The target is a TfoX/Sxy family protein from a Chloroflexota bacterium, possibly a single domain of it. The site spans strands and neighbouring loops, where methionines and aromatic rings lie among arginines and lysines.

Target sequence: MAKSAGAPRGGSGWEKSPPELVRWFEAITSGIDGIERRQMFGYPAAFANGYMFTGLHQTNWVIRLPGDAFAELQSLGGRPFEPMAGRPMSGFLAFPPELVDGGAPALGPWLERALDYVRSLPPKESGRKSR

The starting design is an 84-residue helical minibinder: GPSEEEVEEAVELVEEMAERFKEGGDMEYYFSLYYEPVDARLKRYGNPELVRRLRRLAEEDPEAASFYAEMASYAEDVWRERNQ

In silico complex, binder last:
Amino acid sequence: MAKSAGAPRGGSGWEKSPPELVRWFEAITSGIDGIERRQMFGYPAAFANGYMFTGLHQTNWVIRLPGDAFAELQSLGGRPFEPMAGRPMSGFLAFPPELVDGGAPALGPWLERALDYVRSLPPKESGRKSR
Amino acid sequence: GPSEEEVEEAVELVEEMAERFKEGGDMEYYFSLYYEPVDARLKRYGNPELVRRLRRLAEEDPEAASFYAEMASYAEDVWRERNQ
């Protein structure tokens, strides 16, 4: 049955994030001062210094990391963030499910590393305004 | 509703984003130039015409078909929510 196995099965679109995952994301990020939370294509995302450093996409919790932390998370099972199959967005990984299951104690240190990273970058304005 | 020019601009940005995704790319560049502006226009200008155009692009471009289908679905969801 090849028609349901294809890569273009973003379904009739990207899957919604599970409500429990959204709730966890919002609870955990609400404890972080000095960030901006937005919706990006209907998914929650968090920004600091004008850069997205973490967010949800479909069933994944993704995070932006500098090279050493990126390699470390990848070795622990982090997977490339591919909003389009086969096209990884550089600098981003999806947490392995085991880390997400660990909640704030497991995710907090990673979020802190990502936040420190983007705060060390030159400040960036948001993208182009909508009309 | 949005003007024909606004719909055309939204379609053109989605097409540009699709071409960049095919090439791979720098997250910083994509995010600043396409990801946020496309999201903003689909949120603001989503309507049946924009949805139809994006679905046509999904049919015409097999490599980006799933991307265009998602953009169409998102635009349709936003439009339906706005018109409830």

All structures and binding changes here are computed predictions, not measurements. Each mutant is made from, and compared with, the working design, meaning the best binder so far.

The binder's Tyr74, on helix 4, rests against target Phe41. Is binding better after Y74D, or not?

Result: Not. It is predicted to be far worse. The mutant cannot be placed reliably on the target, but a short, charged side chain is probably a poor substitute for a ring beside phenylalanine.

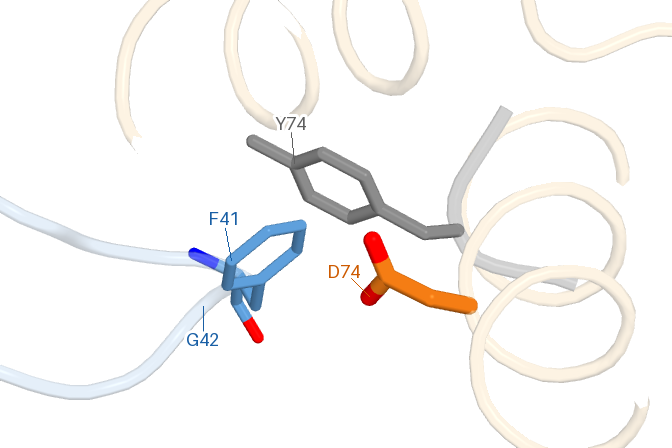
Y74D near target Phe41 and Gly42, with the old side chain gray, the new one orange and target residues blue. The close-ups each come from a single predicted structure, whose polar contacts are dashed; the text goes by what most predictions agree on, which may be fewer bonds.

On binder helix 2, Tyr35 lies against target Met40 and Phe41. True or false: Y35L makes a weaker binder?

Result: False. Predicted binding is far stronger, and Y35L enters the working design. Leucine keeps only the Phe41 contact, while binder Phe21 and Ala64 reach target Pro83 and Met84, respectively. Less bulk may let the surfaces settle together.

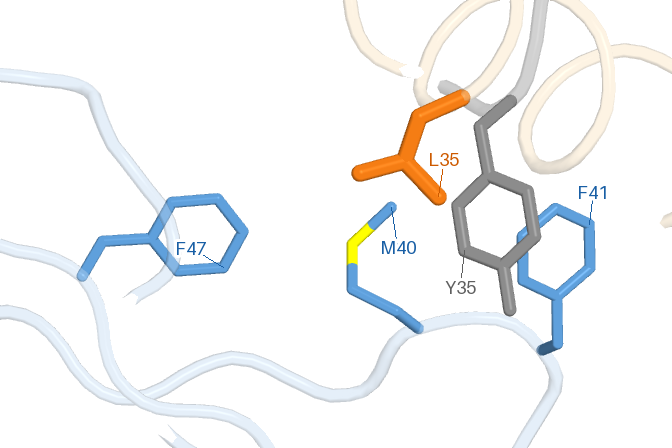
Y35L beside target Met40, Phe41 and Phe47.

On helix 2, binder Ser32 grazes target Lys124, and binder Asp39 meets target Met40 and Phe41. On helix 4, Glu70 hydrogen-bonds to target Trp14, Tyr43, His57 and Gln58. How would binding shift with S32D+D39N+E70G?

Result: It would probably strengthen greatly, and all three are carried forward. In a shifted pose, the new Asp32 forms a salt bridge with target Arg64 and also engages Tyr51 and Lys124. Binder Asn39 keeps the old contacts, while Gly70 gives up the hydrogen bonds. The added charge pair may help, though no replacement can be credited alone.

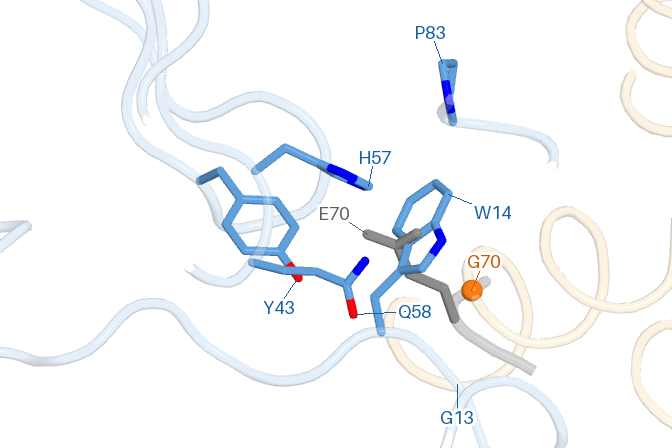
E70G among target Trp14, Tyr43, His57 and Gln58.

Binder Glu28, on helix 2, pairs with target Arg64. Binder Asn39 hydrogen-bonds to the backbone of target Phe41, and Ala64, in a binder loop, touches target Met84. How should E28W+N39Q+A64G rank against the working design?

Result: Below it in predicted binding. The pose moves, and tryptophan finds target Phe47, Met52, Met89 and Phe92 but forfeits the salt bridge. Glutamine adds a hydrogen bond, and glycine nearly loses target Met84. The new hydrophobic contacts apparently do not repay the combined losses.

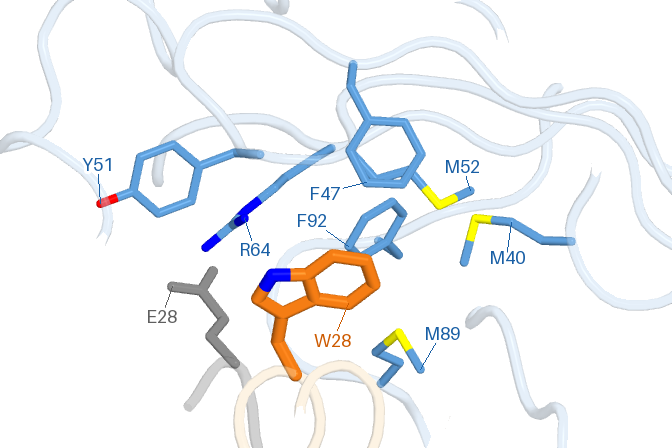
E28W among target Phe47, Met52, Arg64, Met89 and Phe92.

Met71, on binder helix 4, sits against target Trp14 and Phe41. Is M71L affinity-enhancing, affinity-reducing or neutral?

Result: Neutral, as modelled, so methionine stays. Leucine touches both rings, suggesting that a similarly sized hydrophobic side chain can serve.

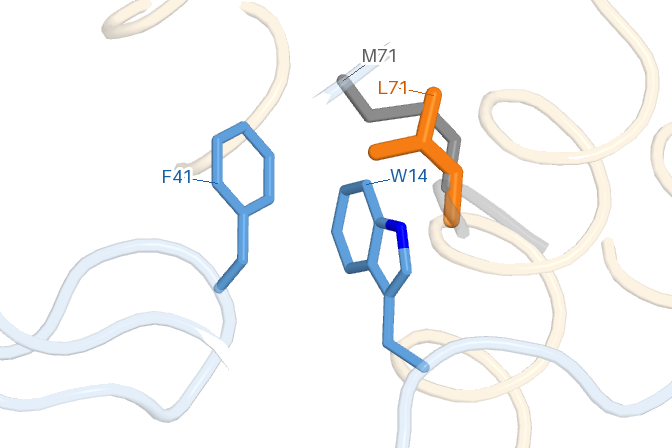
M71L beside target Trp14 and Phe41.

Binder Leu35 now contacts target Met40, Phe41, Phe47 and Met52. Would you estimate that L35A improves, impairs or maintains binding?

Result: It is expected to improve binding, and joins the working design. Alanine only brushes the target, but binder Glu28 gains a backbone hydrogen bond with target Ser90, and binder Glu36 reaches target Met40. Shrinking this position again seems to let other residues fit better.

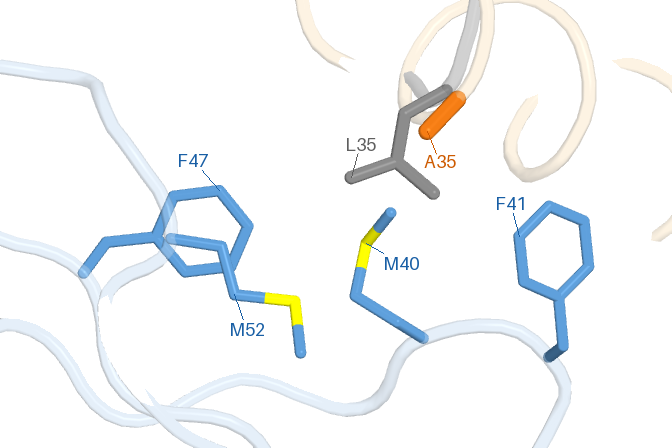
L35A facing target Met40, Phe41, Phe47 and Met52.

Leu13, on binder helix 1, has no lasting target contact. Binder Glu28 engages target Arg64, Ser90 and Gly91, and Ser66 on helix 4 hydrogen-bonds to the backbone of target Ala85. Is binding better after L13M+E28D+S66P, or not?

Result: Not. The prediction is far worse. Aspartate keeps the salt bridge in an altered pose, methionine stays out of contact, and proline loses serine's hydrogen bond. Proline might also disturb the helix, but its share is not isolated.

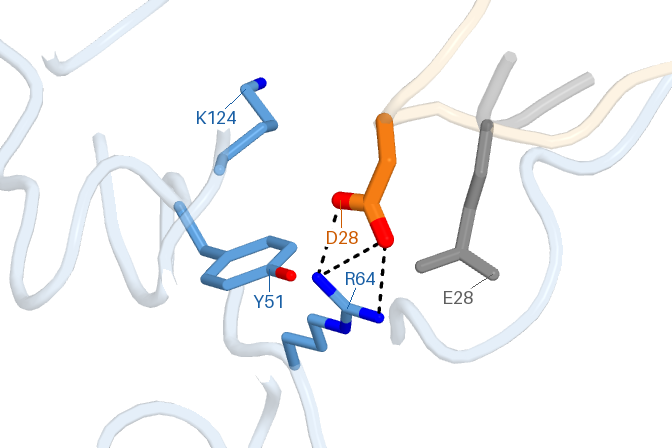
E28D near target Tyr51, Arg64 and Lys124, with the old binder laid onto the new pose.

Phe21, on binder helix 1, leans on target Met84 and Met89. True or false: F21V weakens binding?

Result: True, modelled binding weakens. The binder shifts, and valine touches target Met84 and Arg87 but not Met89. It probably lacks the reach to span both methionines.

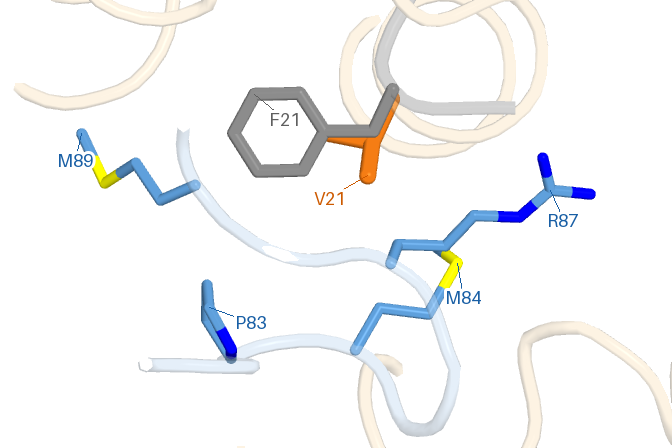
F21V near target Pro83, Met84, Arg87 and Met89.

Ala18, on binder helix 1, just grazes target Met84, while binder Glu28 and Ser66 hold target Arg64 and Ala85, respectively. How would binding shift with A18L+E28K+S66D?

Result: It is predicted to weaken. Leucine still only grazes the target, and aspartate hydrogen-bonds to the backbone of target Ser12 and Gly13. Lysine makes a backbone hydrogen bond with target Arg64 in place of the salt bridge. Bringing two positive charges together plausibly contributes to the loss.

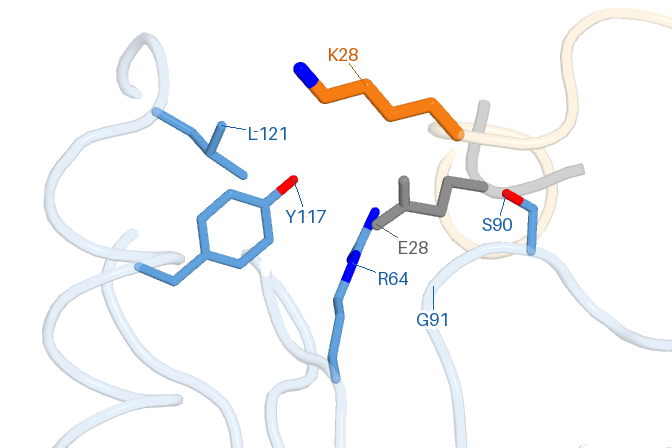
E28K near target Arg64, Ser90 and Gly91.

Glu63, in a binder loop, forms a salt bridge with target Arg87. Where should E63I rank against the working design?

Result: Level with it in predicted binding, so glutamate stays. Isoleucine makes only glancing contacts. The lost bridge seems to be worth little, as is common for charge pairs exposed to water.

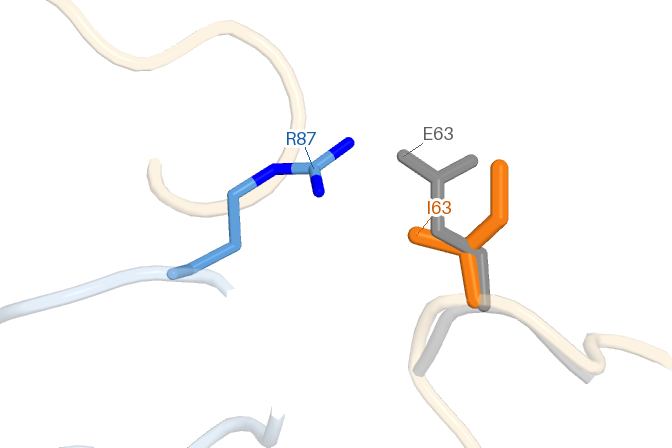
E63I beside target Arg87.

Return to binder Glu28, with its contacts to target Arg64, Ser90 and Gly91. Is E28D alone affinity-enhancing, affinity-reducing or neutral?

Result: Affinity-reducing, by prediction. The salt bridge survives, but the pose changes, and aspartate meets target Tyr51 instead of Ser90 and Gly91. Length appears to matter as well as charge.

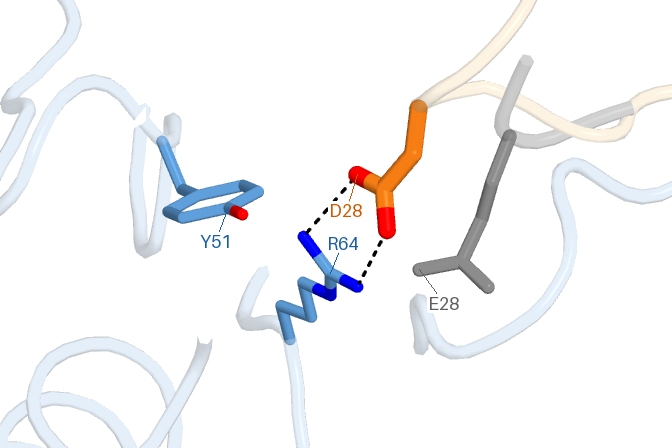
E28D near target Tyr51 and Arg64, with the old binder laid onto the new pose.

Ala69, on binder helix 4, touches target Gly11. Does A69I improve, impair or maintain binding?

Result: It is expected to maintain binding, and is not adopted. Isoleucine merely skims target Ser12 and Gly13, which presumably offer little hydrophobic surface to bury.

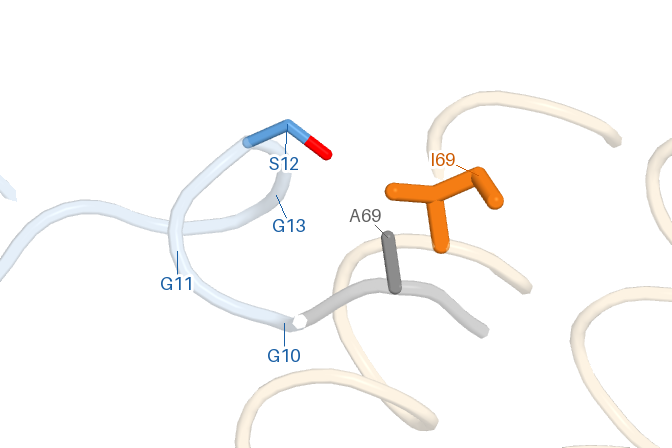
A69I alongside target Gly10, Gly11, Ser12 and Gly13.

Met27, on binder helix 2, lies against target Met89. Is binding better after M27S, or not?

Result: Not better. Computed binding is about unchanged, and methionine stays. Serine keeps the contact and adds hydrogen bonds to target Ser90, perhaps offsetting its smaller hydrophobic surface.

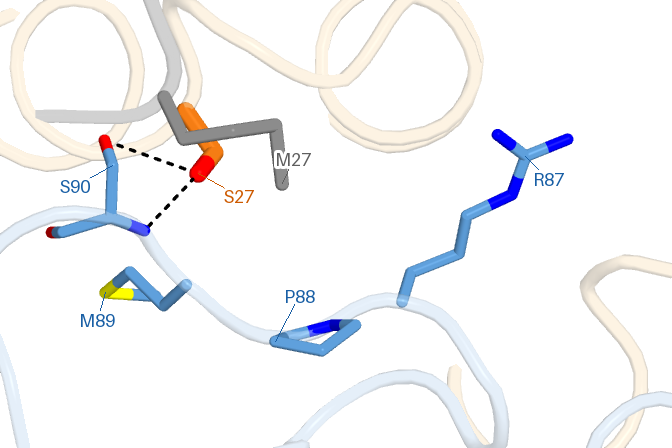
M27S near target Arg87, Pro88, Met89 and Ser90.

Consider binder Met71 again, against the rings of target Trp14 and Phe41. True or false: M71K makes a weaker binder?

Result: True, predicted binding is far weaker. Lysine retains target Phe41 but loses Trp14. Since leucine is tolerated, the likely trouble is a charge in a hydrophobic spot.

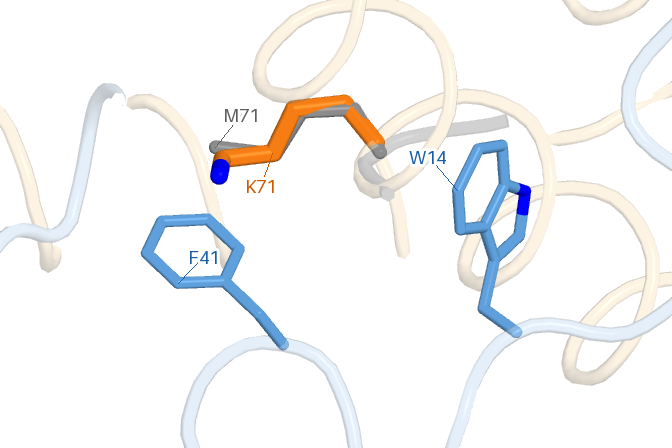
M71K beside target Trp14 and Phe41.

Binder Ala18 borders target Met84, binder Glu28 pairs with target Arg64, and binder Met71 meets target Trp14 and Phe41. How would binding shift with A18D+E28N+M71Y?

Result: It is predicted to weaken sharply. Tyrosine keeps both ring contacts and aspartate hardly reaches the target, while asparagine holds target Ser90 but cannot form the salt bridge. That loss may contribute, as may the new charge at binder position 18 or extra bulk at 71.

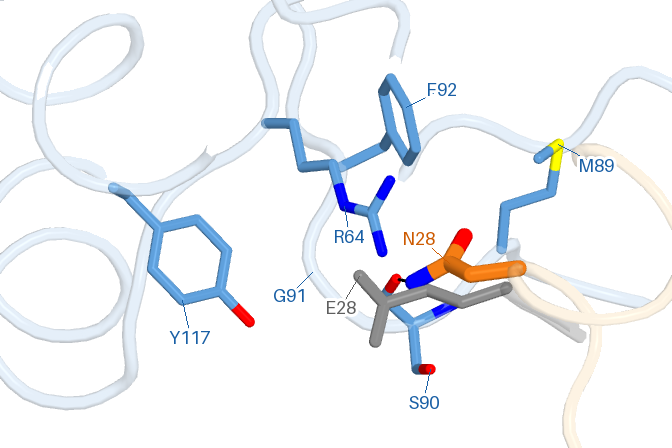
E28N near target Arg64, Ser90 and Phe92.

Binder Ala18 lightly touches target Met84. On helix 4, Ala65 brushes target Gly10, and binder Phe67 presses on that same methionine. How should A18N+A65S+F67Y rank against the working design?

Result: Far below it in predicted binding. Asparagine and tyrosine both contact target Met84, and serine finds no steady partner. The pose moves, and helix 4 loses hydrogen bonds to the backbone of target Ala85 and Trp14. Crowding around the methionine is one possible cause.

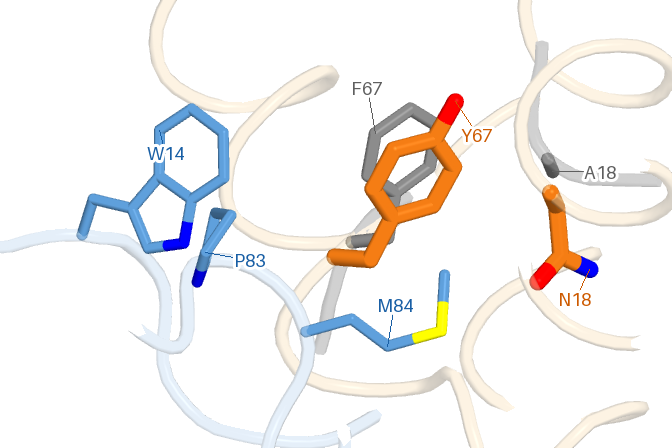
F67Y and A18N near target Trp14, Pro83 and Met84.

Take binder Ala18 by itself, scarcely in contact with target Met84. Is A18M affinity-enhancing, affinity-reducing or neutral?

Result: Strongly affinity-reducing, as modelled. The new side chain does settle against target Met84, but binder Phe21 loses target Met89, and binder Glu28 loses its hydrogen bond with target Ser90. Filling this space probably displaces more useful contacts.

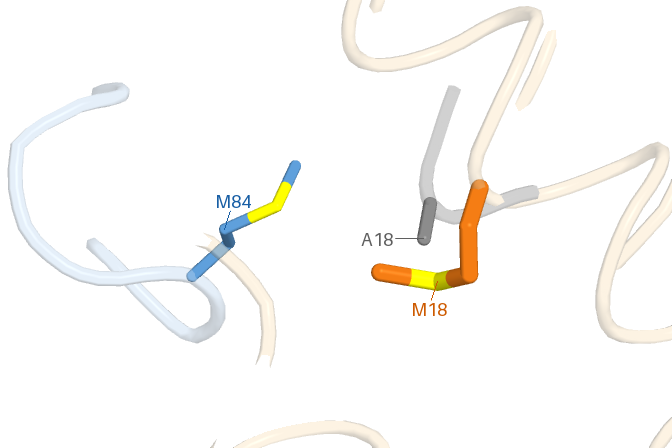
A18M beside target Met84.

The best design overall is the one reached with L35A. It carries S32D+Y35A+D39N+E70G relative to the start and is predicted to bind far better, with a confidently modelled interface.

Final sequence: GPSEEEVEEAVELVEEMAERFKEGGDMEYYFDLYAEPVNARLKRYGNPELVRRLRRLAEEDPEAASFYAGMASYAEDVWRERNQ

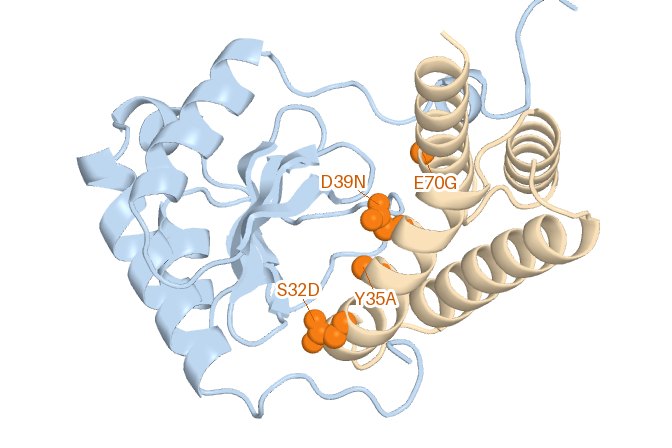
The final complex, with the target pale blue, the binder pale orange and side chains that differ from the start as orange spheres.

What, then, does this target want? The predictions favor hydrophobic cover for two patches. Target Phe41 suits the binder's aromatic Tyr74 and, together with target Trp14, methionine or leucine at binder position 71. Avoid charge at either position. Target Met84 and Met89 suit the binder's Phe21 ring, with Phe67 alongside.

Opposite target Arg64, the predictions favor glutamate at binder position 28, for its reach as well as its charge. Binder Asp32, Asn39 and Gly70 are supported only as a set, while positions 27, 63 and 69 tolerate the replacements tried.

The predictions also favor alanine at binder positions 18 and 35. Avoid bulk there, since larger side chains can touch more of the target themselves yet appear to spoil the fit around them.